Target, chaperone modulatory protein CbpM from Hyphomicrobiales: MTPTTPPTSSPTSSPTSSPMSQQDFLVHSGIEVVTLEIWLDRQWILPDRTAGDPRFTAMDLARARLIRDLIRDFGVNDEGVGVILHLTDQLYDLRRALTALRDAQAAP

Starting design, a 63-residue minibinder: MKTEKEKKKEKFERFMYRMAKFYFESQGIEPTDEEMFDEKKELEEMYPTEKQREEFIEFLENL

The site on CbpM was a mostly helical, hydrophobic surface that included M59, L66, L70, F74, I84 and Y92, along with the charged residues R63, D69, D73 and R95. In the starting design, binder helix 1 made most of the contacts, from K11 against target F74 to S26 against target M59. Binder helix 2 supplied a salt bridge from E39 to target R95, and L60 in helix 3 rested on target I84. All structures and outcomes here were computed predictions, not laboratory measurements.

The predicted effect of R18D with F22L on binding was strongly detrimental. In binder helix 1, R18 had formed a salt bridge with target D69 and lain across L66 and F74. Aspartate kept only the L66 packing and put a negative charge beside D69, where repulsion was likely. The smaller leucine at binder position 22 reached target M59 but lost L66 and T88, so either mutation could have contributed.

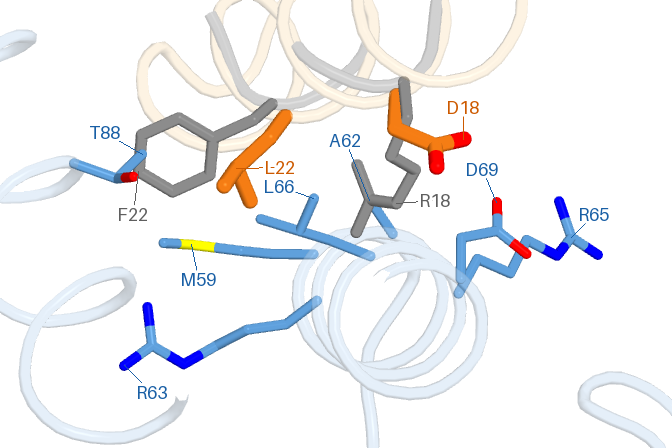
R18D and F22L near target M59, L66, D69 and T88, with the old binder laid onto the new pose, old side chains in gray, new ones in orange and target residues in blue. The close-ups each come from a single predicted structure, whose polar contacts are dashed; the text follows the consensus of the predictions, so the two can differ.

With F22E and E25L, the binder was predicted to bind the target far less tightly. Binder E22 made a salt bridge with target R63 but gave up the ring's contacts with A62, L66 and T88. One turn along helix 1, L25 met target A58 and M59. These gains apparently could not pay for placing a charge in a largely nonpolar patch.

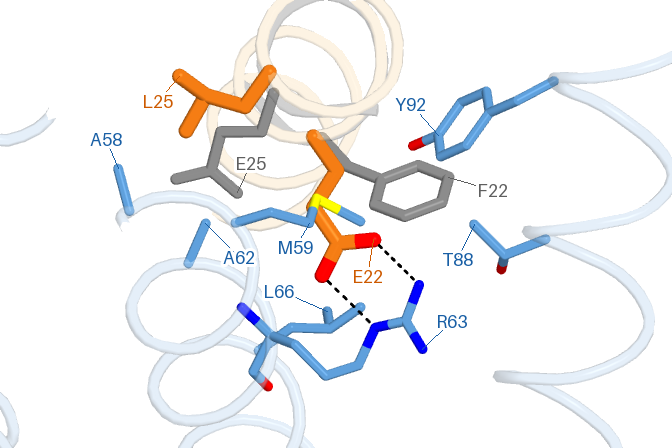
F22E and E25L near target A58, M59, R63 and L66, with the old binder laid onto the new pose.

The E39V, L63H mutant was flagged for lower predicted affinity. Valine in binder helix 2 had no charge to pair with target R95 and only grazed it. At the binder's C-terminus, histidine lost both the leucine's contact with target G80 and its backbone hydrogen bond to N77. A new contact between binder F59 and target V83 did not appear to compensate.

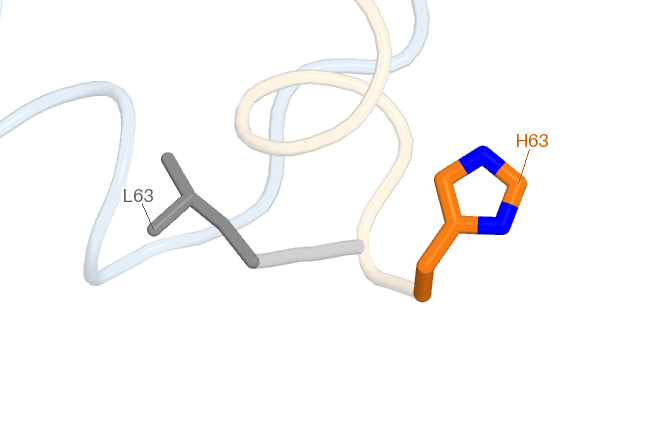
L63H, with the old binder laid onto the new pose and no target residue close enough to draw.

The mutant carrying M19Y and E42M was predicted to be strongly affinity-lowering. Binder M19 had sat against target L66 and T88, while E42 in helix 2 had only brushed target R95. The mutant could not be placed reliably on the target. A rigid tyrosine may have been too bulky for the methionine's space, but there were no dependable contacts to confirm it.

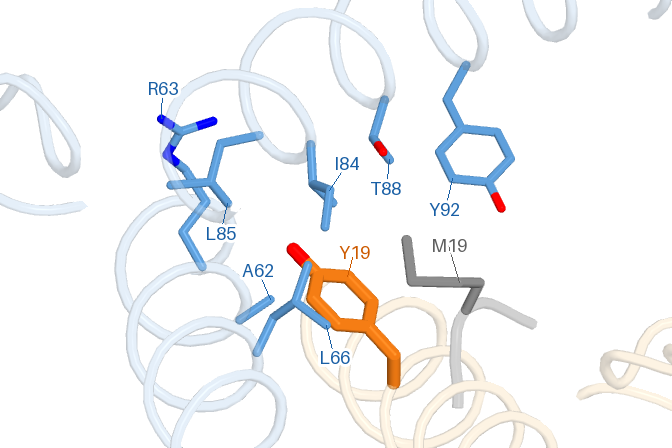
M19Y laid onto the earlier design's pose, near target L66, I84, T88 and Y92.

After R14Y and Q27R, both in helix 1, the computed affinity was lower. Binder Y14 stayed on target F74 and added a hydrogen bond to D73, while position 27 remained peripheral. Elsewhere, binder R18 lost target F74, and binder M19 lost its backbone hydrogen bond to target Y92. The new ring may have gained its contacts at a neighbor's expense.

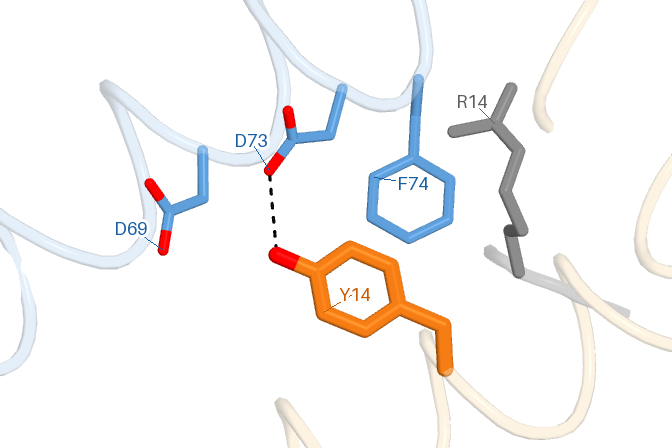
R14Y beside target D69, D73 and F74.

When D38E and T49S were introduced, the modelled complex was about as tight as before. Neither binder position, one in helix 2 and the other in a loop, held a steady target contact before or after these conservative mutations. The hydrogen bond from binder M19 to target Y92 disappeared here too, suggesting that it mattered little. The starting sequence remained the best design so far.

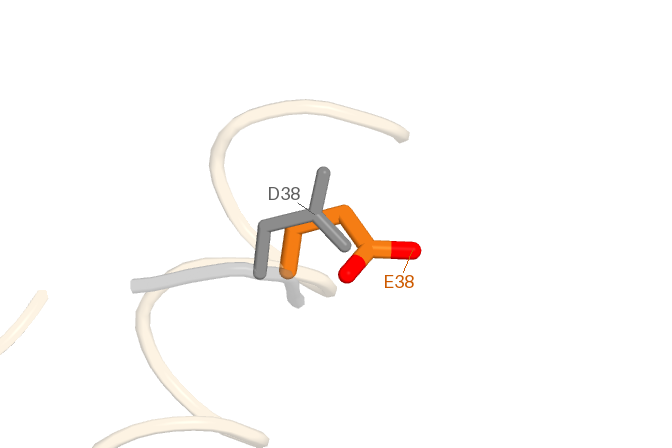
D38E, with no target residue close enough to draw.

The effect of R18Y with Y23L on predicted binding was strongly detrimental. Binder Y18 hydrogen-bonded to target D73 but lost the D69 salt bridge and the L66 contact. Binder L23 still touched target Y92, as the tyrosine had, and added L91. The whole pose shifted, and the new contacts seemed a poor exchange for the charge pair.

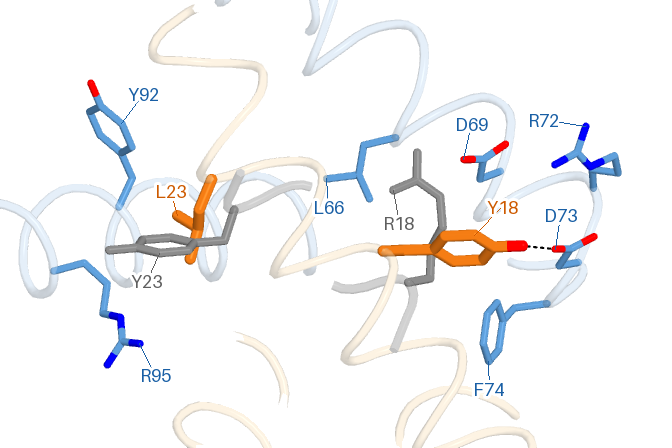
R18Y and Y23L with target L66, D69, D73, F74 and Y92.

With Y17H and M19I, the binder was predicted to bind more tightly, and this became the best design so far. Position 17 in helix 1 had no steady target contact either way. Binder I19 lay against target T88 and Y92, without methionine's L66 contact or backbone hydrogen bond. A compact, less flexible hydrophobic side chain may have fitted better there, although neither mutation was tried alone.

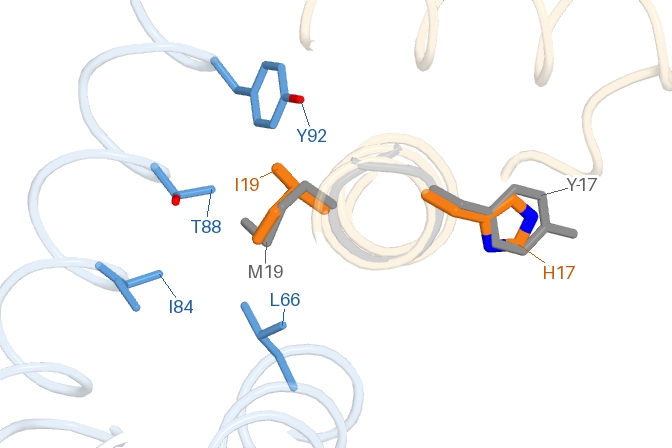
M19I and Y17H with target L66, I84, T88 and Y92.

For the R14Y, S26L mutant, predicted affinity was flagged as down. Binder L26 kept serine's contact with target M59 and added Y92, and binder Y14 again hydrogen-bonded to target D73. However, binder R18 again lost target F74, and binder F15 came away from target L70 and I84. Larger residues at these positions may have disturbed the packing between them.

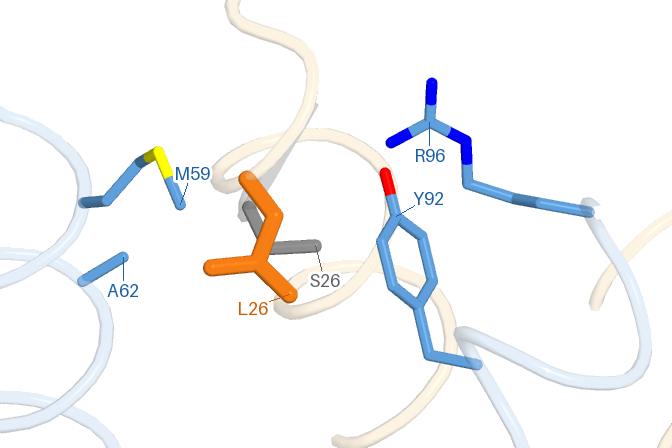
S26L beside target M59, A62 and Y92.

The S26E, E39K mutant was modelled as strongly affinity-lowering. Binder E39 had been hydrogen-bonded to target Y92 and paired with R95. Lysine made neither contact and was probably repelled by the arginine. Binder E26 stayed on the nonpolar target M59, but the pose moved and binder F15 and L60 both lost target I84.

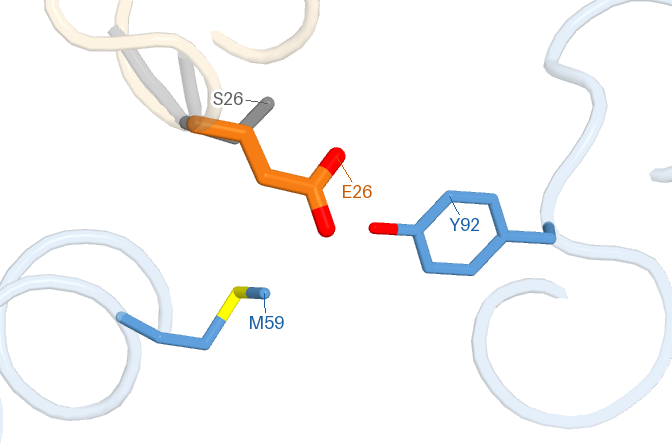
S26E near target M59 and Y92, with the old binder laid onto the new pose.

After R18W and L43H, the expected affinity was much lower. Tryptophan could not reproduce the salt bridge from binder R18 to target D69, and histidine added polarity in helix 2 where L43 had just skimmed target L91 and Y92. No dependable pose emerged, so the contacts could not show which mattered more.

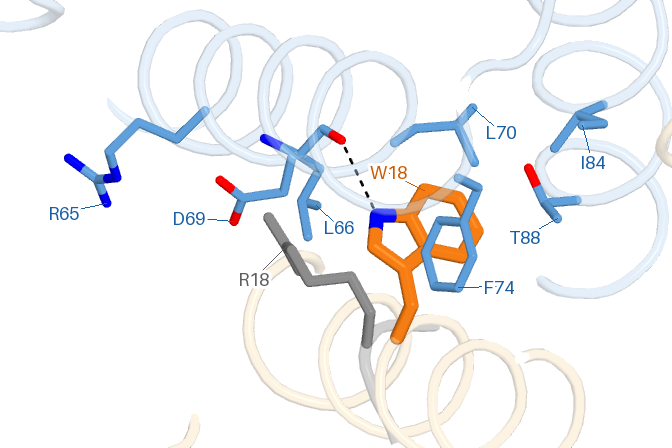
R18W among target L66, D69, L70 and F74.

When I19M and Y23A were introduced, the predicted complex was weaker. The restored binder methionine touched target L66 and T88 in place of T88 and Y92. Binder A23 still met target Y92, but a methyl group offers much less surface than a ring. Thinner coverage of Y92, from either mutation, was a plausible cause.

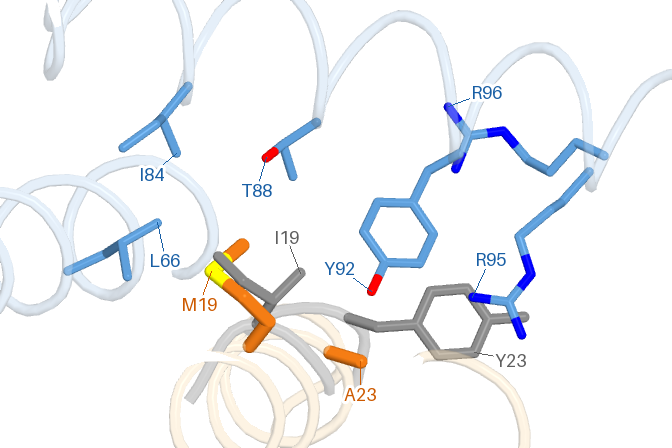
I19M and Y23A with target L66, T88 and Y92.

The computed effect of E35Q with N62S on binding was favorable, and both mutations were carried forward with H17 and I19. Neither binder position, 35 in helix 2 or 62 in helix 3, engaged the target steadily before or after. The pair removed a negative charge and shortened a polar side chain, but the contacts did not explain the gain.

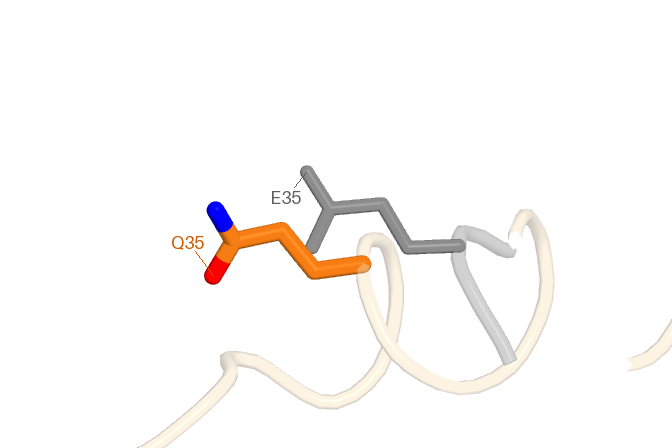
E35Q, with no target residue close enough to draw.

With R18Q and L60D, the binder was expected to bind far less tightly. In the best design so far, R18 had both paired with target D69 and hydrogen-bonded to the backbone of R65. Glutamine is shorter and neutral, while aspartate put a charge where binder L60 had covered target I84. Both were plausible liabilities, though the mutant's position on the target was too uncertain to interpret.

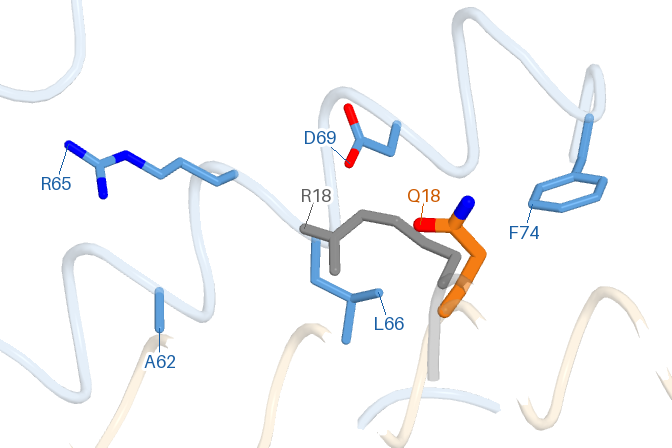
R18Q near target R65, L66, D69 and F74.

The R14Q, R18I mutant was flagged for a drop in predicted affinity. Binder Q14 kept the contact with target F74. Binder I18 touched target D69 and F74 but lost L66, the salt bridge and the R65 hydrogen bond. Removing both positive charges near the target's acidic D69 and D73 probably cost more than a new salt bridge from binder E25 to target R65 returned.

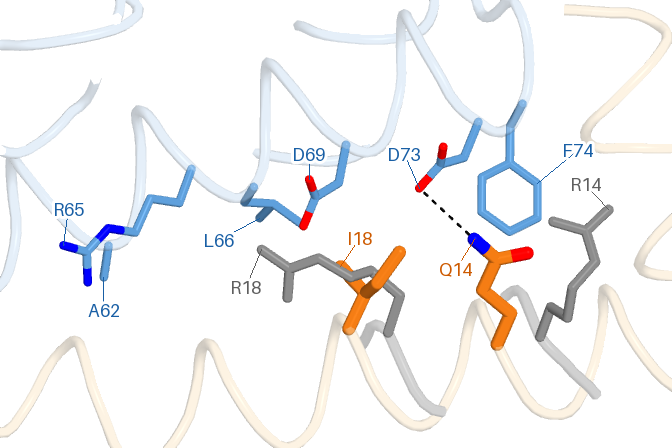
R18I and R14Q with target R65, D69, D73 and F74.

The mutant combining F22V and L63S was computed to be strongly affinity-lowering. Binder F22 had spanned target M59, A62, R63, L66 and Y92, an area that valine was probably too small to cover. Serine also removed the hydrophobic side chain at the binder's C-terminus, near target G80. The prediction settled on no reliable arrangement, leaving the new contacts unknown.

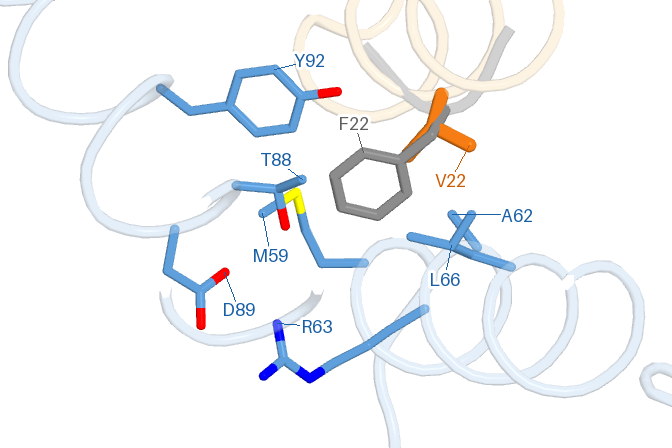
F22V among target M59, A62, R63, L66 and Y92.

After K11W and M46L, the predicted affinity was higher, and this became the best design so far. Binder W11 lay against target F74, as lysine had, and added a hydrogen bond to its backbone. An indole suits that role because it offers both an aromatic face and an NH donor. In helix 2, binder L46 reached target L91, where methionine had made no steady contact. Binder I19 also gained target L66, and binder L63 moved from target G80 to E79 and V83. The credit could belong to either mutation or both.

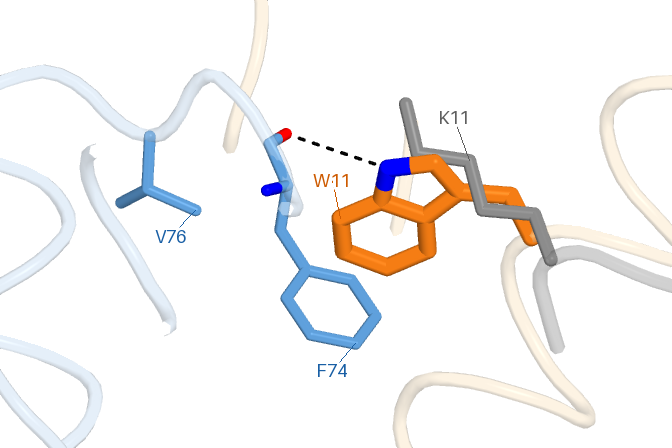
K11W beside target F74 and V76.

When R18M and Y23Q were introduced, the modelled complex was much weaker. Binder M18 kept the arginine's packing and added target L70, but could not form the D69 salt bridge. Binder Q23 only grazed target Y92, where tyrosine had rested against it. Binder W11 also lost its hydrogen bond, and I19 lost target L66 and T88, suggesting a loosening along helix 1.

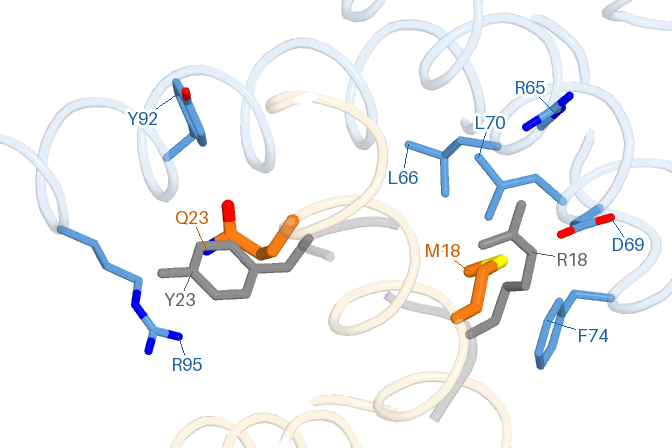
R18M and Y23Q with target L66, D69, L70, F74 and Y92.

The predicted effect of G28L with L60H on binding was strongly detrimental. The more polar histidine in binder helix 3 lost the leucine's contact with target I84. Binder position 28 made no steady contact either way, but replacing a loop glycine may have restricted the backbone. The pose shifted, bringing binder I29 onto target A58 and M59 and taking binder Y23 off target Y92.

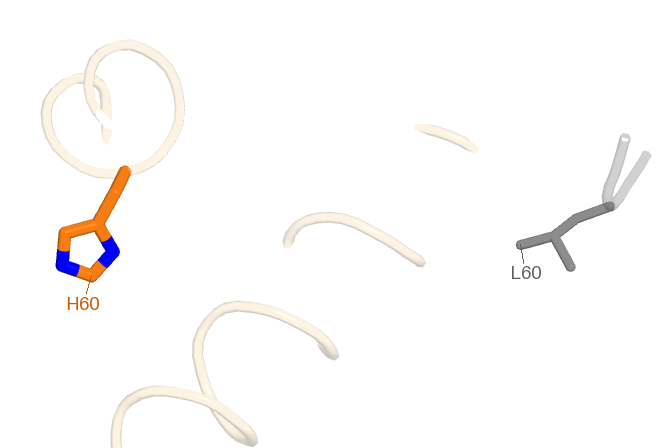
L60H, with the old binder laid onto the new pose and no target residue close enough to draw.

The best design overall carried K11W, Y17H, M19I, E35Q, M46L and N62S. It was predicted to bind far better than the starting design, and its interface was modelled with confidence.

Final design: MKTEKEKKKEWFERFMHRIAKFYFESQGIEPTDEQMFDEKKELEELYPTEKQREEFIEFLESL

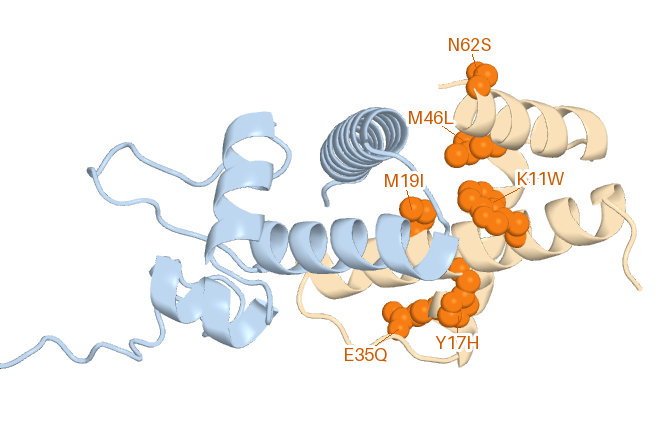
The whole final complex, with the target in pale blue, the binder in pale orange and side chains that differ from the start as orange spheres.

The predictions favored a binder whose helix 1 laid a hydrophobic face along CbpM. Binder W11 and R14 met target F74, and binder F15 covered target L70, F74 and I84. Further along, the favored side chains were a compact hydrophobic one at 19 against target L66 and T88, aromatic rings at 22 and 23 around target Y92, and a small residue at 26 beside target M59. Arginine suited position 18, probably because it combined nonpolar packing with a salt bridge to target D69. Outside helix 1, the favored design had acidic residues at 39 and 42 facing target R95, and leucines at 46, 60 and 63 against target L91, I84 and V83, respectively.

The predictions disfavored every mutant that replaced binder R18, F22 or Y23. They also went against mutants that removed the charge at 14 or 39, put tyrosine at 19, enlarged position 26, or made 60 or 63 polar. Because mutations always came in pairs, these preferences remained inferences, best supported at position 18. Extra contacts often failed to improve predicted binding when established packing or a charge pair was lost along with them.